# Antibody substitutions against ATP synthase subunit epsilon

Target, the F0F1 ATP synthase subunit epsilon of Enterococcus: MKLSLISPEGLHYEQEVEGFVFDSRTGQKTVLADQIETLSFFNFTKLSILSDEVSDIFYIALGYVLVKENESKIVAKLVSKEEEETEKRYQRLTKRTQKDEIE

Starting antibody Fv, numbered sequentially along each chain: VH: QVQLQESGPGLVKPSETLSLTCTVSGYTIGADDLWGWIRQPPGKGLEWIGSIYDLESTTYNPSLKTRVTISVDTSKNQFSLKLSSVTAADTAVYYCARFSFEIDPLSGTPSFDVDIWGQGTMVTVSS VL: QSALTQPPSASGSPGQSVTISCTGTSSDIGRYGAVSWYQQHPGKAPKLMIYEVSKRASGVPDRFSGSKSGNTASLTVSGLQAEDEADYYCSSLSDESPFVFGGGTKLTVL

Predicted starting complex, target first:
């Protein structure tokens, strides 16, 4: 299964993988090969990639996972390998959104 | 109505640093914003220089990245470009820009577009 | 340098249709799917005309249309008018950067 990870900074990851795990807005999800077409949204989550390669962990926020036709696309506003920095940016973005909605 | 206006020296000597500022009016720069720079040498095509996302996350054109710095000054509602070690090849019209990054949730298709262009400023590199 | 290939020029007579191509690779148009088109008149900043392959930007007449097949996107200008004489640039995401332009096409109205 091909997995792509994209943000406003560009492409962060693209490889053939066995699967991946993330926390959607409705709970933790594990995506494997031969999954049906799905669209899942996430707030802030660890992304654990299941492959033969080491160190396949990202921290992602404000995006979605689209599973379609043996491909999975993860699009997120925030992507990094550093949990604390990503979480701090996530909190800043959600604070601004709440302020704008008051108006 | 959001407007972008470039400012800075129109003439820069070779080996020096090109420094431009973009002033944003009608909108307050903040988190989740995507700002950056595009240039166009005389009679030639457009070249993306780089962008800054969420006040601090920079991405640069690989061909320029060793010489480029983009930053935001929220207190002045401005963002800037510095391009070091310039040569005649850096002579161009420089545009500041606001970019948009959108994702179609039905198709999952991402898009990265120029939402707003500045007016453009000519910078000549000459001795 | 351009990652997307456009013909350097195109031409048509008033009232006719002209199509401008934009060819990329599996590392840009073929992977990300979204293509945008910008119009630039001499001495002016470019203007977004088409985004996400076929969606018109606000205020753009419906005689401008976009399409894509594989790694190639197309901008079609129907009912060609003198004011359509301009340079046209396509753009896409790519594996190397979030934003690349085509080389540009000079459209001449005869």
């Amino acid at each position: 299964m091909k997995l792509s990870l994209i943000s406003p900074e560009g492409l962060h990851y693209e490889q053939e993988v066995e699967g991946f795990v993330f926390d959607s807005r409705t709970g933790q999800k594990t995506v494997l090969a031969d999954q049906i077409e799905t669209l899942s949204f996430f707030n802030f989550t660890k992304l654990s990639i299941l492959s033969d390669e080491v160190s396949d962990i990202f921290y992602i926020a404000l995006g979605y996972v689209l599973v379609k036709e043996n491909e999975s696309k993860i699009v997120a506003k925030l992507v990094s390998k550093e949990e604390e920095e990503t979480e701090k940016r996530y909190q800043r973005l959600t604070k601004r959104t709440q302020k704008d909605e008051i108006e | 109505q959001v407007q972008l206006q470039e400012s800075g020296p129109g003439l820069v000597k070779p080996s020096e640093t090109l420094s431009l500022t973009c002033t944003v009016s009608g909108y307050t720069i903040g988190a989740d914003d995507l700002w950056g720079w595009i240039r166009q040498p005389p009679g030639k095509g457009l070249e993306w220089i780089g962008s800054i996302y969420d006040l601090e996350s920079t991405t640069y054109n690989p061909s320029l990245k060793t010489r480029v710095t983009i930053s935001v000054d929220t207190s002045k509602n401005q963002f800037s470009l510095k391009l070091s070690s310039v040569t005649a090849a850096d002579t161009a019209v420089y545009y500041c820009a606001r970019f948009s990054f959108e994702i179609d949730p039905l198709s999952g298709t991402p898009s990265f577009d120029v939402d707003i262009w500045g007016q453009g400023t000519m910078v000549t590199v000459s001795s | 340098q351009s990652a997307l290939t456009q013909p350097p020029s195109a031409s048509g007579s008033p009232g006719q249709s002209v199509t401008i191509s934009c060819t990329g690779t599996s590392s840009d148009i073929g992977r990300y799917g979204a293509v945008s088109w910008y119009q630039q008149h001499p001495g002016k900043a470019p203007k977004l005309m088409i985004y996400e392959v076929s969606k018109r930007a606000s205020g753009v007449p419906d005689r401008f249309s976009g399409s894509k097949s594989g790694n190639t996107a197309s901008l079609t200008v129907s009912g060609l008018q003198a004011e359509d004489e301009a340079d046209y640039y396509c753009s896409s995401l790519s594996d190397e950067s979030p934003f690349v332009f085509g080389g540009g096409t000079k459209l001449t109205v005869l």

All structures and changes in binding described here are computed predictions, not measurements.

## VH S107R

What does arginine do at VH 107, in CDR-H3?

It ranks far better and enters the working design. Like serine, it only grazes target L66. However, VH P105 now meets target L39, and VH P110 meets target I6 and V75, suggesting that the loop settles better against these hydrophobic residues.

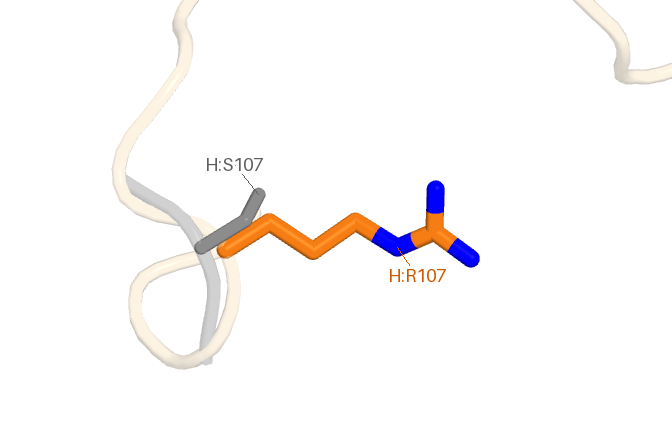
VH S107R, with no target residue close enough to draw; close-ups show old side chains gray, new ones orange and target residues blue. Only one of the repeated predictions is pictured each time, with dashes for its possible hydrogen bonds; some don't hold up in repeat predictions, and the text doesn't count them.

## VH P110S

How does serine compare with this CDR-H3 proline?

Predicted binding is greatly reduced. Proline rests on target I6 and V75, whereas serine only skims Y64 and V75, and VL L93 also leaves target I6. New backbone hydrogen bonds to target K73 apparently cannot offset the lost packing here.

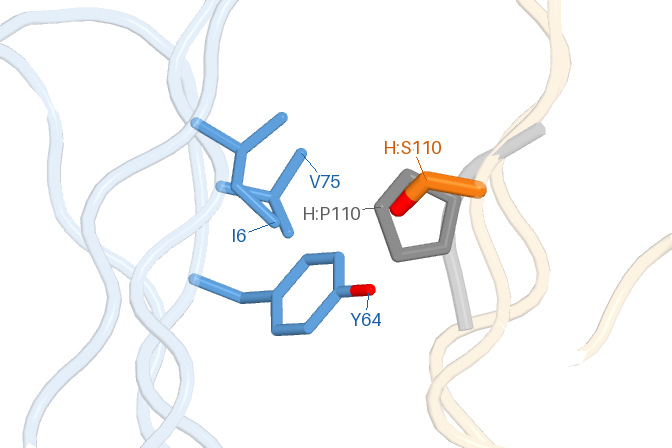
VH P110S beside target I6, Y64 and V75.

## VH G30S/E56N/F101I and VL D95N

What follows from replacing two acids, a glycine and an aromatic residue?

The variant ranks far worse. VH N56 loses the salt bridge to target R92. VH F101 in CDR-H3 covers target S7, P8 and V75, but isoleucine reaches only P8. Either loss may outweigh the hydrogen bond VL N95 gains with target E14.

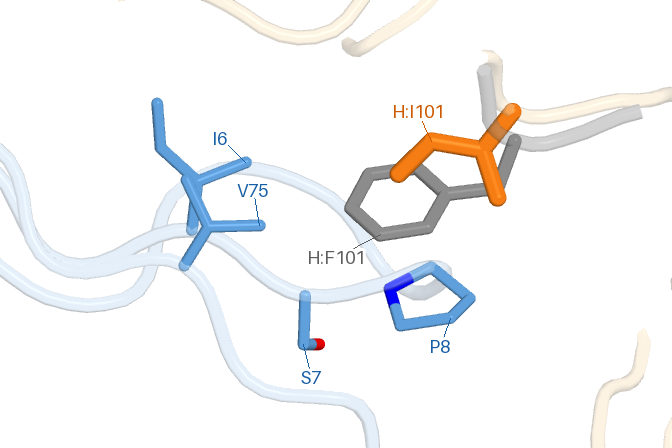
VH F101I beside target I6, S7, P8 and V75.

## VH T109S

Does removing a methyl group in CDR-H3 matter?

Predicted binding is essentially unchanged, and the working design keeps threonine, which only brushes target Y64 and K73. Serine and the VL R31 backbone form hydrogen bonds with target K73, without evident benefit.

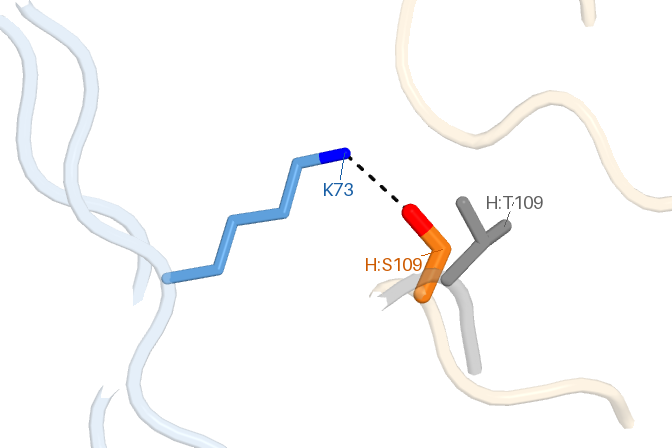
VH T109S beside target K73.

## VH G30R/S57N/P110L and VL Y32N

How do substitutions spread over all three VH loops and CDR-L1 fare?

They rank much worse. VH R30 bridges to target D100 but approaches the like-charged R96. VH N57 loses serine's hydrogen bond to target E9. Neither VH L110 nor VL N32 preserves the packing against target I6, so several losses may contribute.

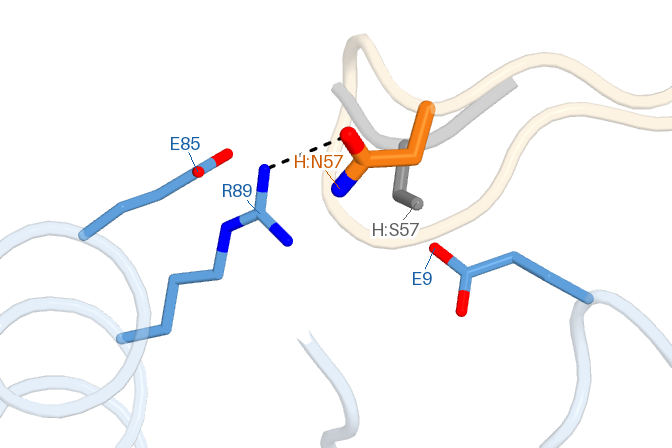
VH S57N with target E9, E85 and R89.

## VH L34F/Y53R/F101G/I103N

What happens when this group of nonpolar and aromatic side chains changes?

Predicted binding drops sharply, with no reliable placement on the target. In the working design, VH Y53 and F101 lie against target P8, and VH I103 against target Y64 and V75. Stripping that cover is a plausible cause.

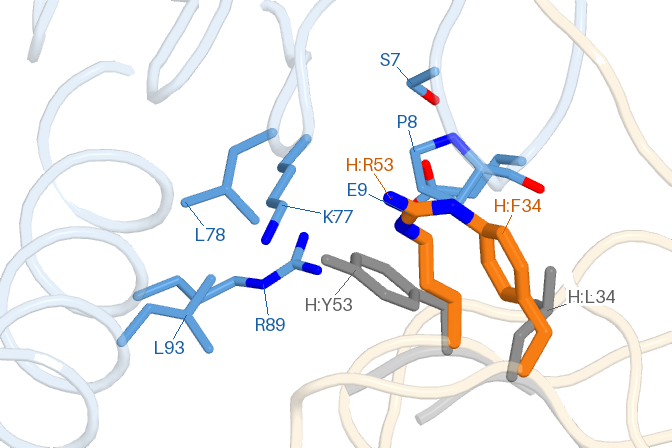
VH Y53R/L34F laid onto the earlier design's pose, near target P8, E9 and K77.

## VH Y53S/T59Y/G108K

What comes of shrinking one CDR-H2 residue, enlarging another and adding lysine to CDR-H3?

The design ranks far worse, and its position is uncertain. The substitutions remove the ring beside target P8, add bulk beside E9 and put positive charge near K73. Their effects cannot be separated.

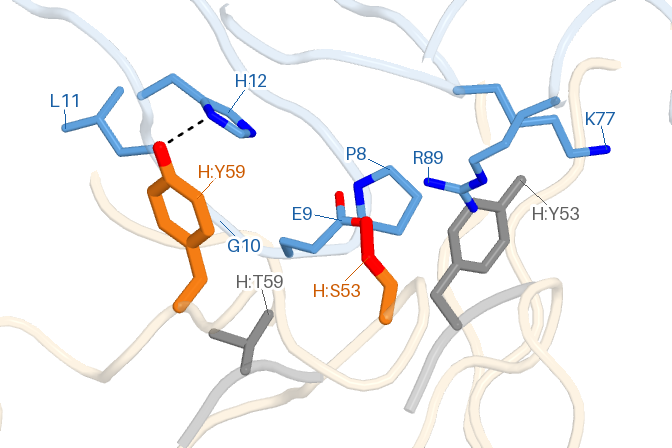
VH Y53S/T59Y near target P8, E9 and K77.

## VH E56D

Does the length of this CDR-H2 acid matter?

The two rank about equally, so glutamate stays. Aspartate trades the salt bridge with target R92 for one with R89. Neighboring arginines on this helix seem to offer either acid a partner.

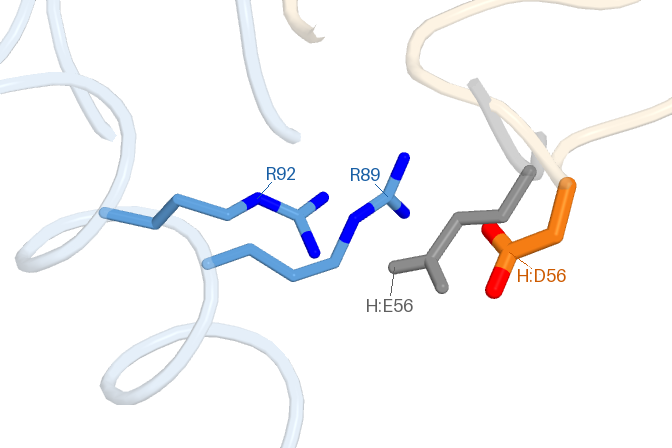
VH E56D with target R89 and R92.

## VH S57N/G108D and VL R31H/P98I

How does the interface respond to an added acid, a removed arginine and two neutral swaps?

Predicted binding is much reduced. VL H31 loses arginine's salt bridge to target E14, VH N57 loses the hydrogen bond to target E9, and packing on target I6 and P8 thins. New contacts, from VH D108 to target K68 and VL I98 to target P8 and G10, apparently fall short.

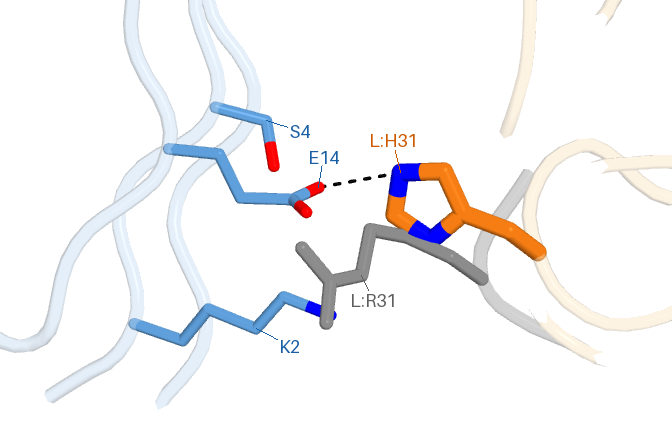
VL R31H with target K2, S4 and E14.

## VH G30T/Y53F/F101H/P110S

What if two aromatic residues take different rings while a glycine and a proline become polar?

This ranks far worse, leaving no dependable model of the complex. VH 53 and 101 both border target P8, but P110S is already costly alone in this background, so neither ring change can be singled out.

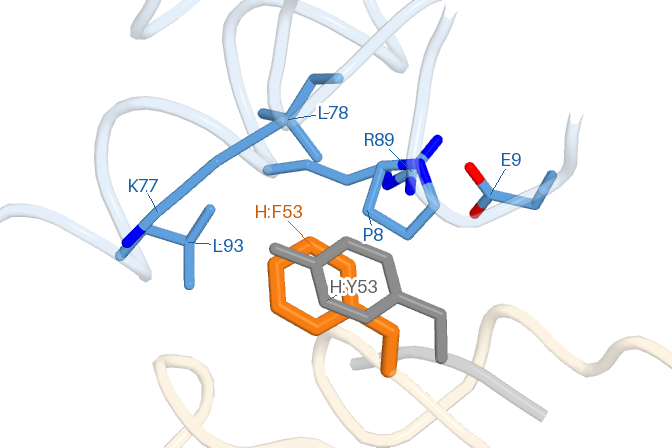
VH Y53F near target P8, E9 and K77.

## VH Y53R

What does arginine alone do at this CDR-H2 position?

Predicted binding falls steeply, and the antibody can no longer be placed with confidence. Tyrosine lies against target P8, with K77 and R89 nearby. Arginine probably both loses the ring's fit and brings positive charge into positive surroundings.

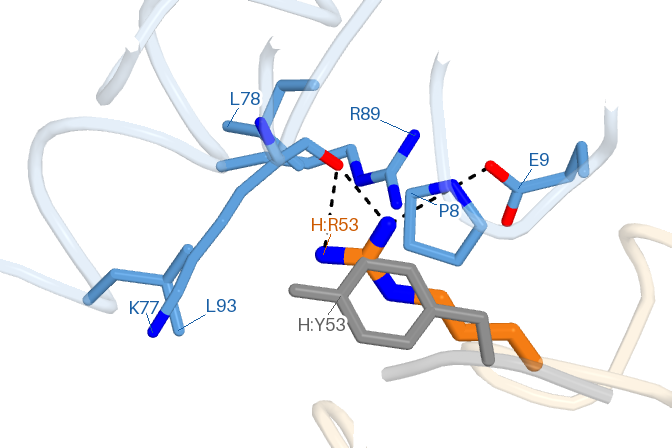
VH Y53R near target P8, K77 and R89.

## VH D32Q/S57T/P105S and VL L93Q

How do neutral polar replacements fare across these loops?

They rank much worse and yield no trustworthy pose. The substitutions remove VH D32's charge pairing with target K77, VH P105's ring against target L39, F41 and Y64, and VL L93's hydrophobic side chain against target I6. Any could matter.

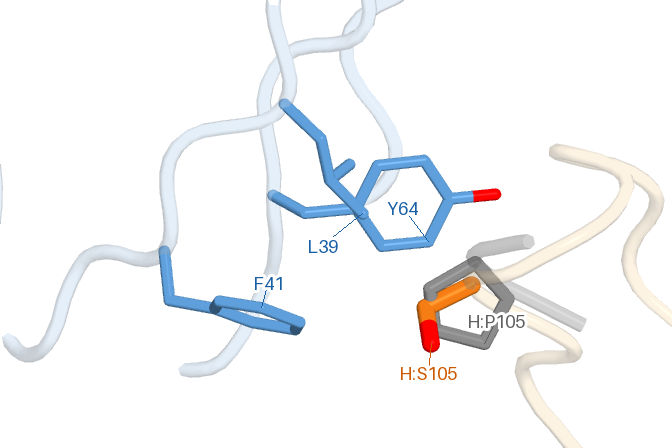
VH P105S with target L39, F41 and Y64.

## VH D32N/F101L/I103R/F112Y

What results from changing a CDR-H1 acid along with three hydrophobic CDR-H3 residues?

Predicted binding is greatly reduced, and the arrangement is unresolved. Asparagine cannot form a salt bridge with target K77, and VH R103 puts charge where isoleucine meets target Y64 and V75. Both phenylalanines touching target P8 also change, so the cause remains open.

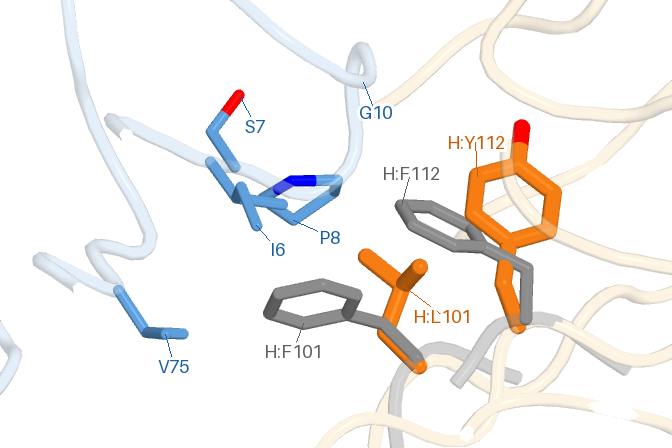
VH F101L/F112Y laid onto the earlier design's pose, near target I6, P8 and V75.

## VH A31W/D32V/F101V/P105Y

What is the effect of redistributing bulk between CDR-H1 and CDR-H3?

The variant ranks far worse, without a credible pose. Valines remove the acid facing target K77 and the ring covering S7, P8 and V75. The new aromatics may also crowd their sites, near target L93 and F41.

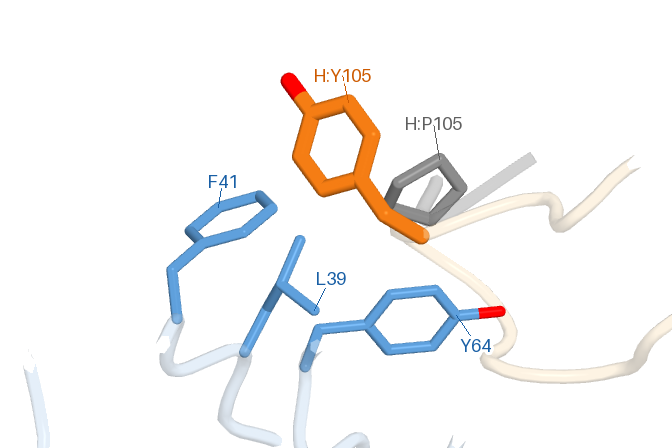
VH P105Y laid onto the earlier design's pose, near target L39, F41 and Y64.

## VH L34K/S57R/P110S/F112S

How do two basic residues and two serines perform?

Predicted binding is strongly reduced. VH R57 gains salt bridges with target E9 and E85, though close to the positive R89, and VH K34 hydrogen-bonds to the target P8 backbone. Meanwhile, the serines give up packing on target I6, V75 and P8, which may cost more.

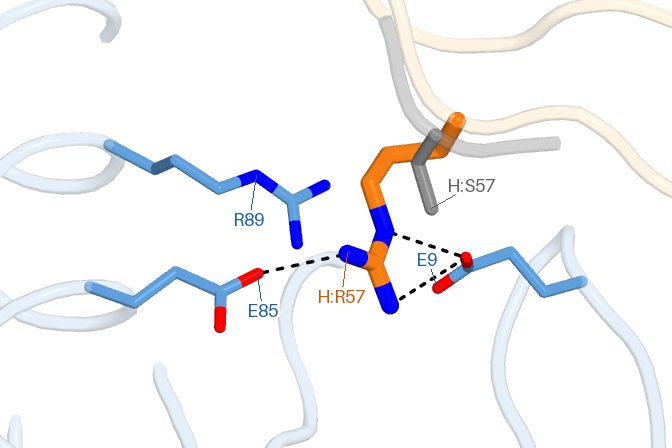
VH S57R with target E9, E85 and R89.

## VH Y53E/P105F and VL L93D/D95E

What about placing acids in CDR-H2 and CDR-L3, with phenylalanine in CDR-H3?

The result ranks far worse, and no pose is convincing. Charges replace side chains that lie against target P8 and I6, probably a poor match for those nonpolar residues. VL 95 also remains negative near target E14.

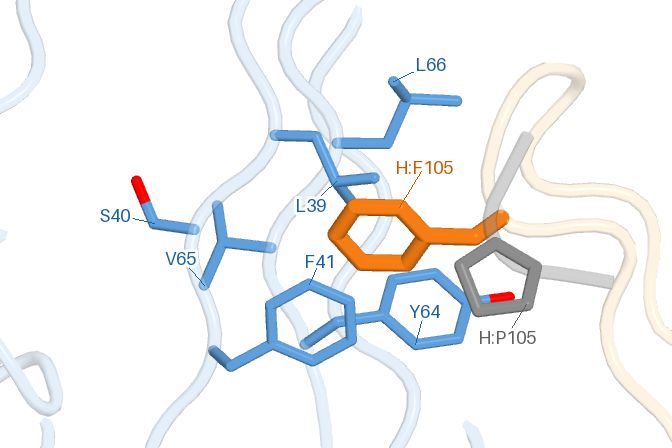
VH P105F laid onto the earlier design's pose, near target L39, F41 and Y64.

## VH T109S/P110S and VL A34L

What do two adjacent CDR-H3 serines do alongside a CDR-L1 leucine?

Predicted binding is improved, and all three join the working design. VH S110 again loses proline's packing, VH P105 leaves target L39, and VL L34 has no lasting target contact. However, backbone hydrogen bonds link VH S109 to target Y64 and VH F101 to target K77, while VL Y32 hydrogen-bonds to target E14.

Since T109S alone is neutral and P110S alone is harmful, the combination may reposition the loops. VL A34L is never tested alone.

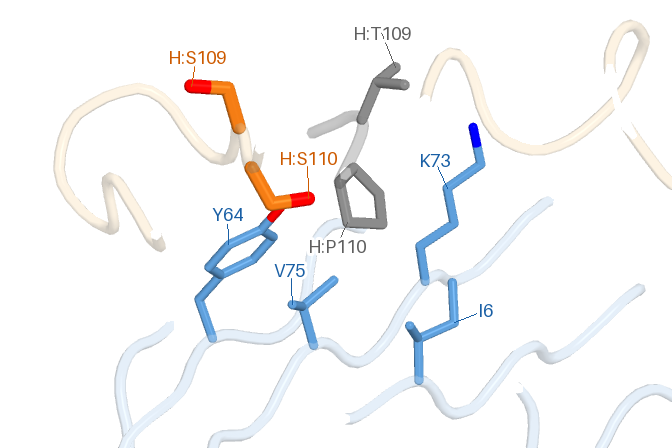
VH T109S/P110S with target I6, Y64, K73 and V75.

## VL Y32F/G33D/S94T/D95N

How does the new working design respond to changes in CDR-L1 and CDR-L3?

It ranks better, and all four are kept. VL F32 gives up the hydrogen bond to target E14 and contact with L11, but holds I6 and adds S4. VL N95 lies against target L11 and removes a negative charge near E14, plausibly easing repulsion. VL D33 and T94 make no persistent target contact, and no substitution is isolated.

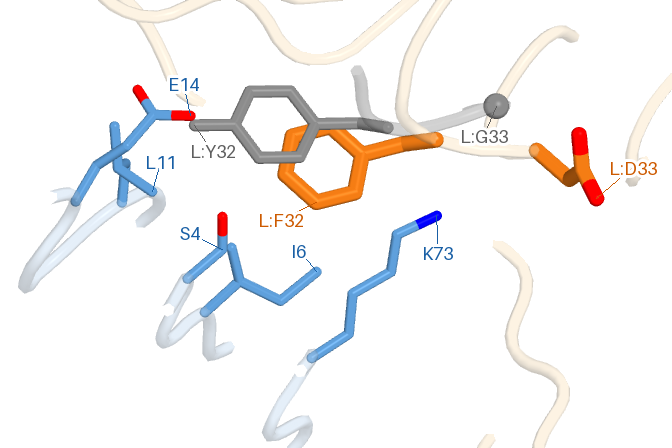
VL Y32F/G33D with target S4, I6, L11 and E14.

## The resulting design

The best design carries VH S107R/T109S/P110S and VL Y32F/G33D/A34L/S94T/D95N. It ranks far better than the start, with a confidently predicted interface.

Its sequence: VH: QVQLQESGPGLVKPSETLSLTCTVSGYTIGADDLWGWIRQPPGKGLEWIGSIYDLESTTYNPSLKTRVTISVDTSKNQFSLKLSSVTAADTAVYYCARFSFEIDPLRGSSSFDVDIWGQGTMVTVSS VL: QSALTQPPSASGSPGQSVTISCTGTSSDIGRFDLVSWYQQHPGKAPKLMIYEVSKRASGVPDRFSGSKSGNTASLTVSGLQAEDEADYYCSSLTNESPFVFGGGTKLTVL

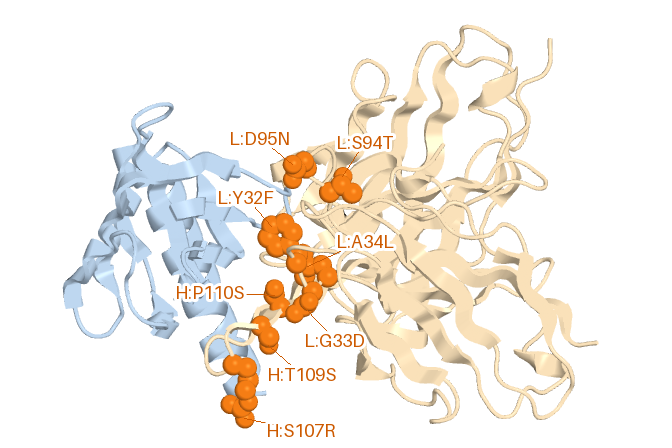
The final complex, with the target pale blue, the antibody pale orange and side chains that differ from the start as orange spheres.

## What this target wants from a binder

The predictions favor aromatic and hydrophobic cover over target I6, P8, F41, Y64 and V75. VH Y53, F101 and F112 surround P8, while VH I103 covers Y64 and V75 and VH P105 meets F41. VL F32 and L93 cover target I6. Of these positions, only VH 53 is tested alone, and there tyrosine far outranks arginine.

Around that patch, the favored designs match the target's polar groups: VH D32 with target K77, VH D54 with target R89 and R92, VH S57 with target E9, and VL R31 with target E14. Either acid serves at VH 56, and neutral asparagine appears to suit VL 95. Arginine at VH 107 is strongly favored, probably through its effect on the loop.

The predictions argue against putting charge on the nonpolar patch or trading its packing for extra salt bridges. They also disfavor removing VH P110 by itself, although serine fits there in company with VH S109 and VL L34.